Our target is the acyl carrier protein from Streptomyces.

Target sequence: MNAAEVVNTLLVQRFGVAPADITHETPLRTLRLDSLALEELRVLIEERLDIDLDEVSLTPRNTVGQLVTAVDGNVPA

Starting antibody Fv, numbered sequentially along each chain: VH: EVQLVQSGAEVKKPGESLKISCKGSGYTFKYYRIGWVRQMPGKGLEWMGIISPYLSITRYSPSFQGQVTISADKSITTAYLQWSSLKASDTAMYYCARFAAGMKELGQQLWGQGTLVTVSS VL: DIVMTQTPLSSPVTLGQPASISCRSSQSLELEKGDIYLSWLQQRPGQPPRLLIYEGSNRASGVPDRFSGSGAGTDFTLKISRVEAEDVGVYYCMQDLEGTYTFGGGTKVEIK

In silico complex, binder last:
């Protein structure tokens, strides 16, 4: 699975986000993802993709697109 | 049936330890936060802290940080509230509650029946 | 810390008459897309709390339509259009912004 698929799957399955509400411009906090939820999301992404996101800065003000881009940038080529 | 069932009432002496439980059933336990709320006799509700059971990530109210331990065991879908040394001022009703994370089931907040803890000499 | 202030502390009401409860937060509970992080709880005597209203104005399942929530920003109101005997209890507002939760001090509704 690619970065976008993993992120979208976790948003839908873990956090109950409707797929129609997910766009690149969607701020994470409008999906009710607070700092605790983002900590969970980071760990779950790392597990699914077997990557390290320790250097990625992520806040509820970031968009879904920014998250996907950051994750994709850490997936080995 | 979706429910939270708490352990029974406790009568303790100051200085004793205590661990009370909150068992969730009828839903996917790891996907929901469990919060603990104190209500002292005749008083309002006080948020103590919350746990996300999947990764055992906790947040405590500043008033309760260092005073209690919140934990969970996913294998038996149970959250815990624990004191190492009880004080008479810990006498209260303690509730667990299931809170939504993200957009999931915002209108489906769920509360346990309460556990009365009495601490007296 | 977000402080939640409820008024009145006590609301004695004649059966069948309206009741109105105010909740004010120290910070806005409304984000840029209009999402509201304010809920109302009811605690009947001897019972655990139950959710009445979420996201400022949405009634939870099984809550009668005589209960309504309104407000924005820092100011929120719970109204009971016609108080019934079963509505006796304490009502709390609660915020859930940014993974922290705080409650208002409670408003006791009772029949006079």
């Amino acid at each position: 699975m690619n970065a976008a698929e993993v992120v979208n799957t976790l948003l839908v399955q873990r956090f109950g986000v409707a797929p129609a509400d997910i766009t690149h411009e969607t701020p994470l906090r409008t999906l009710r993802l607070d700092s605790l939820a983002l900590e969970e999301l980071r760990v779950l992404i790392e597990e699914r993709l077997d990557i390290d996101l320790d250097e990625v800065s992520l806040t509820p003000r970031n968009t879904v697109g920014q998250l996907v881009t950051a994750v994709d940038g850490n997936v080995p080529a | 049936e979706v429910q939270l069932v708490q352990s029974g009432a406790e009568v303790k002496k100051p200085g004793e330890s205590l661990k009370i439980s909150c068992k969730g059933s009828g839903y996917t336990f790891k996907y929901y936060r469990i919060g603990w709320v104190r209500q002292m006799p005749g008083k309002g509700l006080e948020w103590m802290g919350i746990i996300s059971p999947y990764l055992s990530i906790t947040r405590y109210s500043p008033s309760f940080q260092g005073q209690v331990t919140i934990s969970a065991d996913k294998s038996i879908t149970t959250a815990y509230l624990q004191w190492s040394s009880l004080k008479a001022s810990d006498t209260a009703m303690y509730y667990c509650a299931r809170f939504a994370a993200g957009m999931k089931e915002l209108g489906q907040q769920l509360w346990g029946q309460g556990t009365l803890v009495t601490v007296s000499s | 810390d977000i402080v939640m202030t409820q008024t009145p502390l006590s609301s004695p009401v004649t059966l069948g008459q309206p009741a109105s409860i105010s909740c004010r937060s120290s910070q806005s509970l409304e984000l840029e897309k209009g999402d509201i992080y304010l809920s109302w709880l009811q605690q009947r005597p001897g019972q655990p709390p139950r959710l009445l209203i979420y996201e400022g104005s949405n009634r939870a399942s099984g809550v009668p339509d005589r209960f309504s929530g309104s407000g924005a920003g820092t100011d929120f109101t719970l109204k009971i259009s016609r108080v019934e005997a079963e509505d006796v209890g304490v009502y709390y507002c609660m915020q859930d912004l940014e993974g922290t939760y705080t409650f208002g001090g409670g408003t006791k509704v009772e029949i006079k």

Nothing here is measured in a lab: every structure and every outcome is a computed prediction.

## VH M103T

We begin with VH M103T, and predicted binding is unchanged. Methionine lies against target V17, L31 and R32. Of these, threonine keeps only L31, but it adds a hydrogen bond to the backbone of target G16. Both make a main-chain hydrogen bond with target F15, so this may be an even trade. Methionine stays.

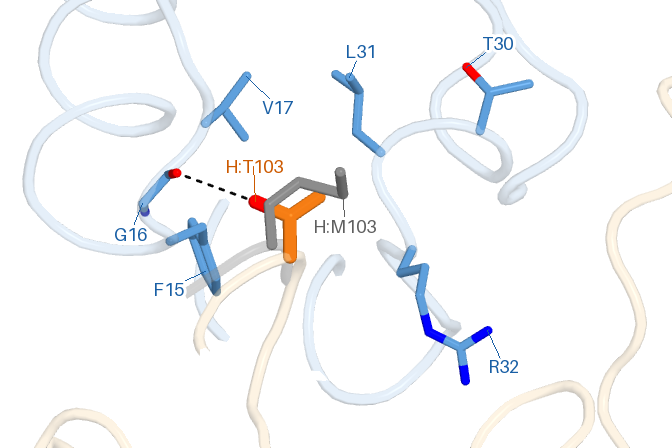
VH M103T, with the old side chain gray, the new one orange, and target residues including F15, G16, V17, L31 and R32 blue. The close-ups each come from a single predicted structure, whose polar contacts are dashed; a bond that most other predictions lack is treated as absent in the text.

## VH I57T

With VH I57T, the prediction comes out level. Isoleucine rests on target L36, E39 and E40, whereas the smaller threonine only grazes L36 and E39. That packing seems dispensable here, but with nothing gained, we keep isoleucine.

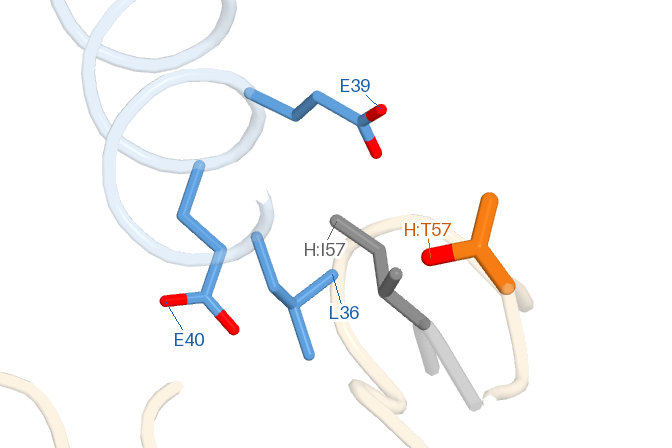
VH I57T beside target L36, E39 and E40.

## VH S52Y

VH S52Y is expected to hurt. Serine's hydroxyl forms a hydrogen bond with target E40, and with tyrosine the model cannot place the antibody reliably. Tyrosine has a hydroxyl too, but at the end of a ring that may not fit. The starting design remains the running best.

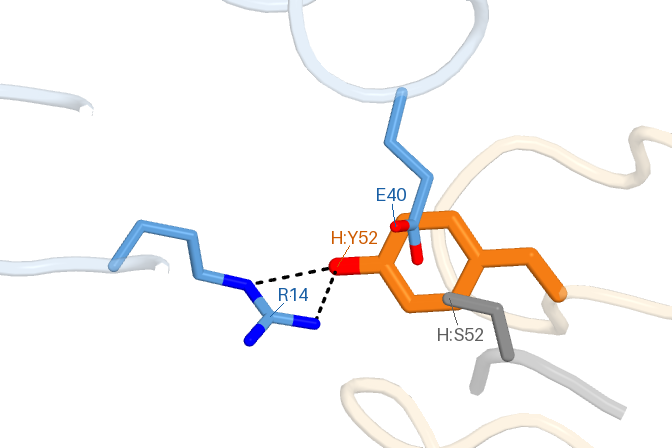
VH S52Y with target R14 and E40.

## VH I50M

Next, VH I50M leaves predicted binding about where it was. Either side chain merely brushes target L36, which may be why the swap matters little. Elsewhere, the salt bridge from VL E32 to target R29 drops out without evident cost. We leave this substitution aside.

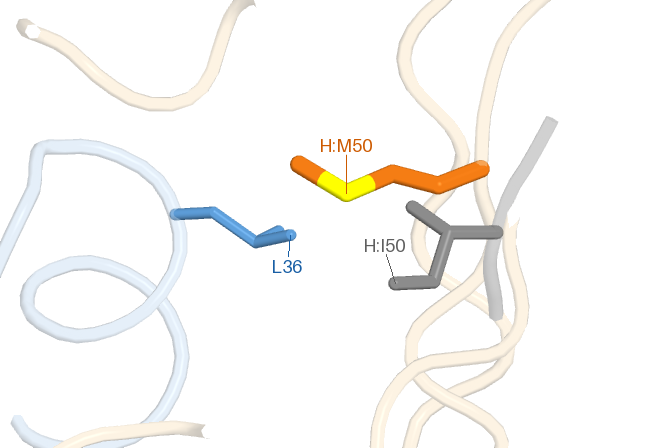
VH I50M near target L36.

## VH A101N

VH A101N comes out ahead in the prediction. Like alanine, asparagine sits against target F15, but its amide also donates a hydrogen bond to target E40. That added bond plausibly explains the gain, even though VH S52 loses its packing against E40. This variant becomes the running best.

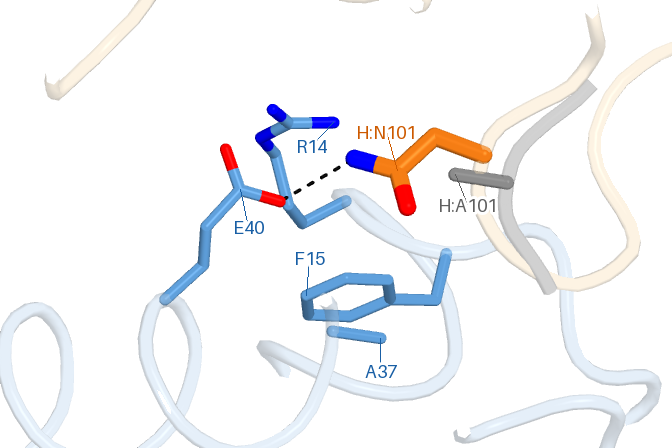
VH A101N among target R14, F15, A37 and E40.

## VH L106Y

On that background, VH L106Y is much less likely to bind, by the model. Leucine leans on target R32, while the tyrosine variant yields no dependable pose. Perhaps the ring crowds the arginine, but we have no new contacts to check. Leucine stays.

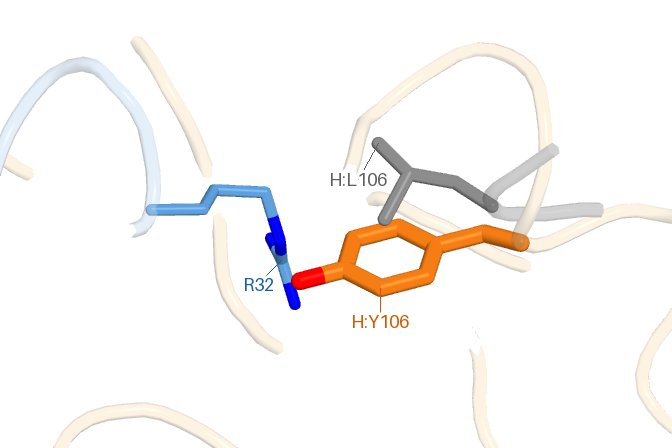
VH L106Y laid onto the earlier design's pose, beside target R32.

## VH N101W

With VH N101W, predicted binding is sharply reduced. Asparagine touches target F15 and bonds to target E40; with tryptophan, the arrangement of the complex is uncertain. The likely reading is too much bulk for this space, and we keep asparagine.

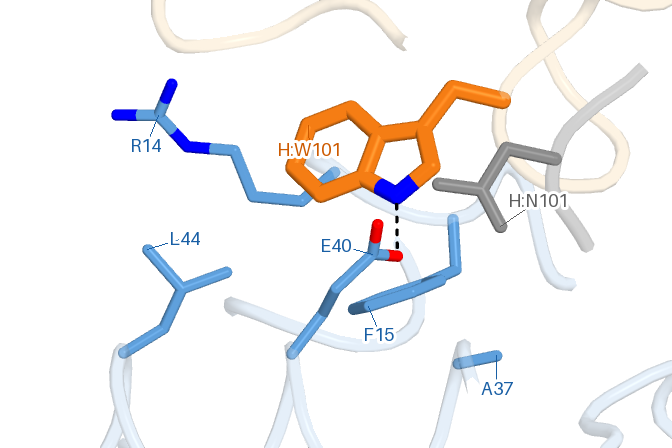
VH N101W with target F15, A37, E40 and L44.

## VH K104R

VH K104R makes little difference to the prediction. Both residues hydrogen-bond to the backbone of target Q13 and F15, so the polar contacts survive this conservative swap. VH positions 103 and 104 lose their packing against target G16, while VH L55 picks up target L44. The running best keeps lysine.

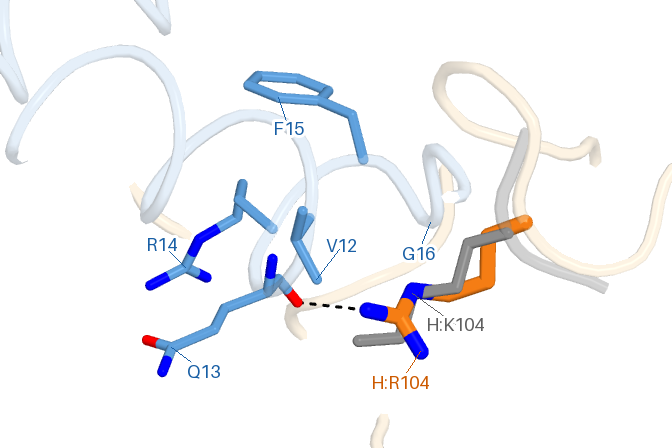
VH K104R alongside target Q13, F15 and G16.

## VH G102Y

VH G102Y comes out far behind in the prediction. Glycine lightly touches target F15, L31 and R32, and the variant has no trustworthy pose. The loop may need glycine's small size or its backbone freedom; we cannot tell which. Glycine is retained.

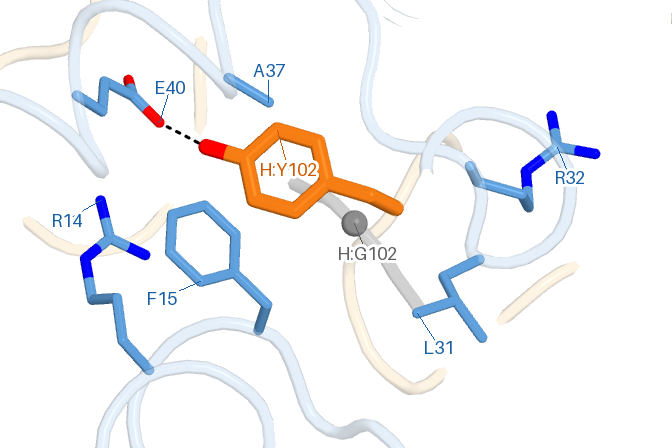
VH G102Y with target F15, L31 and R32.

## VH S52Y with N101

Now we try VH S52Y on the running best, which carries VH N101, and it is expected to hurt badly. In place of serine's hydrogen bond to target E40, we again get a complex the model cannot settle. Crowding would fit both backgrounds, and serine stays.

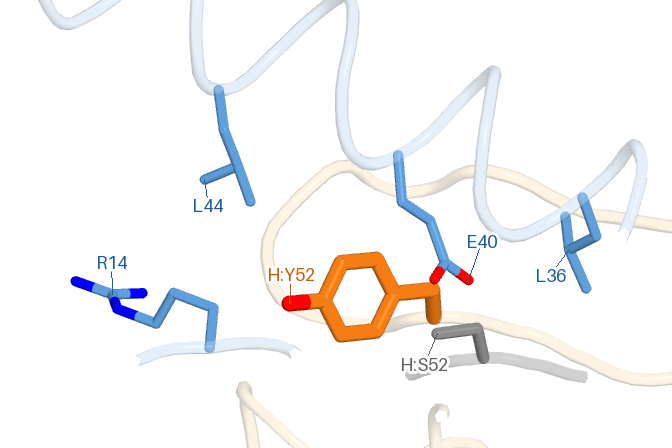
VH S52Y amid target R14, L36, E40 and L44.

## VH N101T

For VH N101T, predicted binding is reduced. Threonine still meets target F15 but makes no hydrogen bond to target E40, perhaps because its hydroxyl sits too close to the backbone to reach. Polarity alone seems insufficient, and asparagine holds its place.

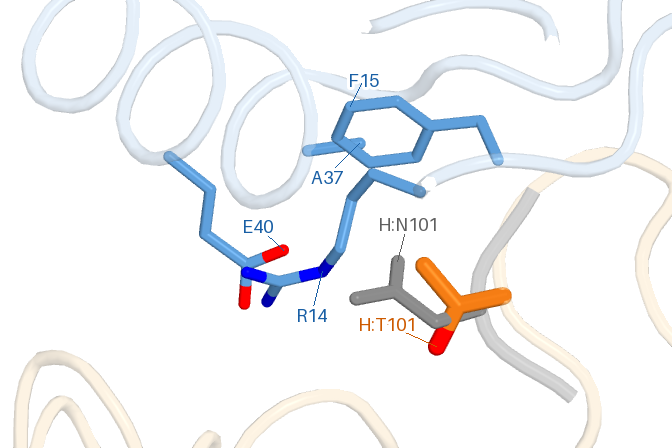
VH N101T near target F15, A37 and E40.

## VH K30T

VH K30T is expected to help a great deal. Lysine and threonine both only skim target R14, so the contacts do not explain it. Removing a positive charge near an arginine could relieve repulsion, but that is an inference. The running best now carries VH A101N and K30T.

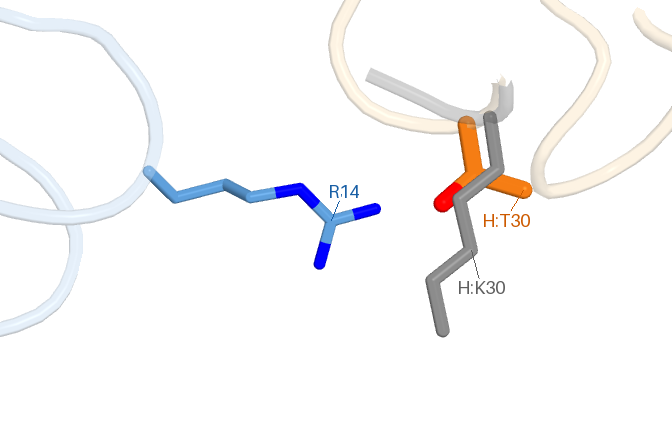
VH K30T beside target R14.

## VH L106W

VH L106W falls far behind in the prediction. Tryptophan still lies against target R32, but other contacts shift. VH Y31 loses its packing with target R14, VH S52 leaves target L36, and VH Y54 loses a hydrogen bond to target E47, while VH I57 gains target E40. The larger ring may be tilting the antibody, and we keep leucine.

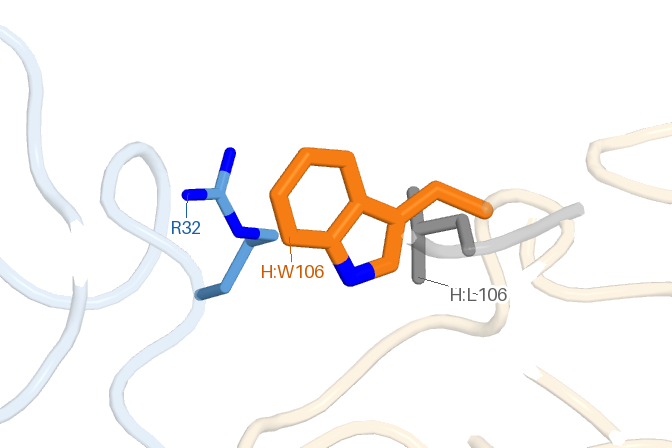
VH L106W and target R32, with the old binder laid onto the new pose.

## VH L106D

What about VH L106D? Predicted binding is greatly reduced. You might expect aspartate to pair with target R32, yet it finds no lasting contact with the target. VH Y31, S52 and Y54 suffer the same losses as with tryptophan. New packing from VH L55 and I57, and a main-chain bond from VH M103 to target R32, do not compensate. Leucine stays, apparently suited by both its size and its aliphatic character.

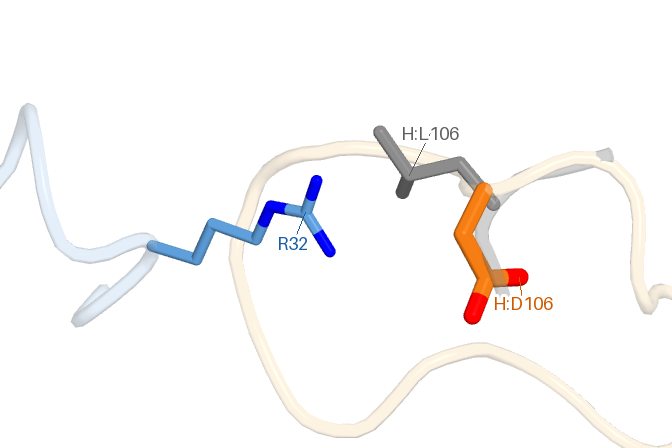
VH L106D and target R32, with the old binder laid onto the new pose.

## VH N101Y

VH N101Y is less likely to bind, by the model. Tyrosine keeps the hydrogen bond to target E40 and spreads across target F15, A37 and E40. But look along the loop: VH K104 gives up its bonds to the backbone of target Q13 and F15, and its contact with G16, instead bonding to the backbone of target R14 and resting on F15. The extra bulk may cost more there than it earns locally. Asparagine remains.

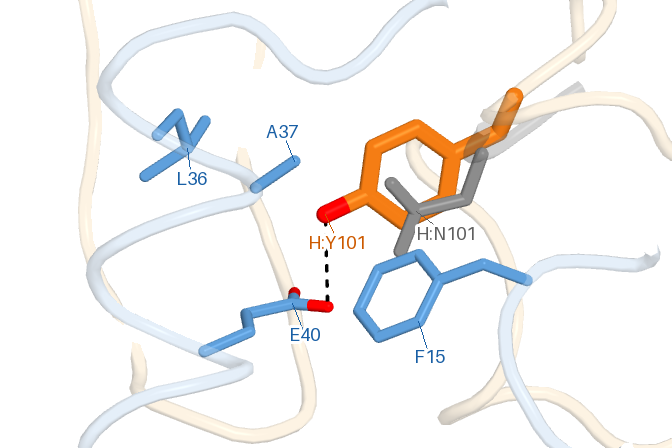
VH N101Y among target F15, L36, A37 and E40.

## VH R59P

With VH R59P, predicted binding is essentially unchanged. In the running best, this arginine simply rests against target L36, and proline does the same, which may explain the tolerance. VH I57 loses touch with target E39. We do not carry proline forward.

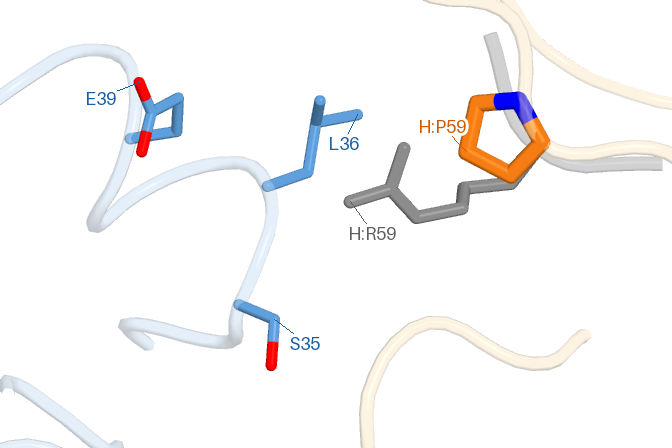
VH R59P with target S35, L36 and E39.

## VH I57L

For VH I57L, predicted binding is improved. Leucine meets target L36 and E39 just as isoleucine does, so its own contacts offer no explanation. Elsewhere, VH R59 gains a salt bridge to target D34, while VH R33 and S52 lose target L36 and VL G99 loses its backbone bond to D34. The different branching may allow a favorable rearrangement. We keep this substitution.

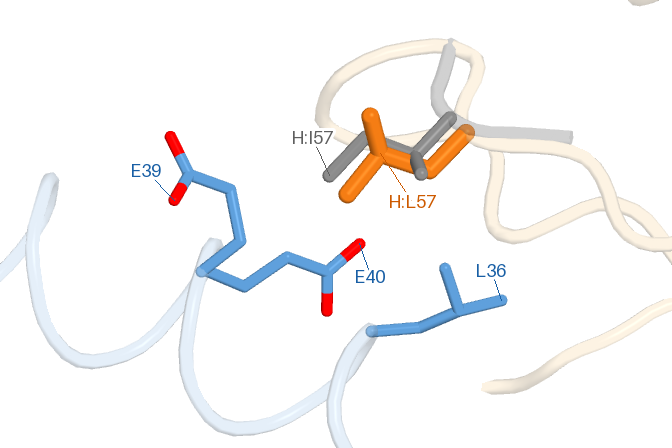
VH I57L beside target L36, E39 and E40.

## What the predictions favor

The overall best combines VH K30T, I57L and A101N. It comes out far ahead of the start in the prediction, with a confidently modelled interface.

Its sequence: VH: EVQLVQSGAEVKKPGESLKISCKGSGYTFTYYRIGWVRQMPGKGLEWMGIISPYLSLTRYSPSFQGQVTISADKSITTAYLQWSSLKASDTAMYYCARFANGMKELGQQLWGQGTLVTVSS VL: DIVMTQTPLSSPVTLGQPASISCRSSQSLELEKGDIYLSWLQQRPGQPPRLLIYEGSNRASGVPDRFSGSGAGTDFTLKISRVEAEDVGVYYCMQDLEGTYTFGGGTKVEIK

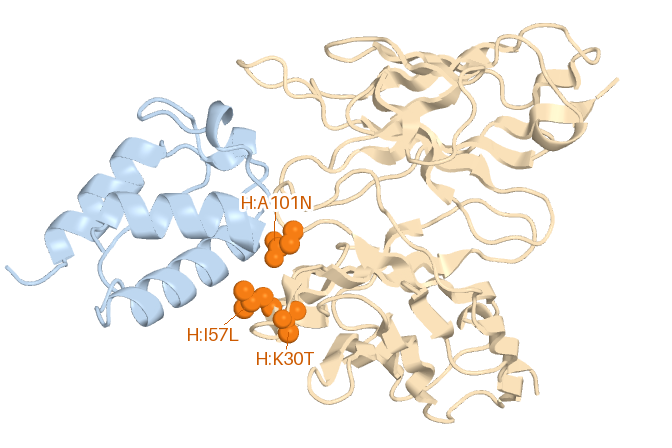
The whole final complex, target pale blue and binder pale orange, with the side chains from VH K30T, I57L and A101N as orange spheres.

So what does this target want? Around target F15 and E40, the predictions favor compact side chains: serine at VH 52 and asparagine at VH 101 to bond with E40, and glycine at VH 102, next to the main-chain bonds from VH 103 and 104 to F15. Near target R14, they prefer neutral threonine to lysine at VH 30.

Along the target helix from L36 to L44, the modelled packing comes from VH Y54, L55 and L57, with leucine preferred at 57. Target R32 takes leucine at VH 106. Opposite charges complete the interface: VH R33 and R59 meet target D34, VL E32 meets target R29, and VL D96 meets target R32, though no variant isolates the worth of these salt bridges.

The predictions argue against large aromatic rings at VH 52, 101, 102 and 106, threonine at VH 101, and aspartate at VH 106. They favor a side chain that reaches its partner without disturbing its neighbors.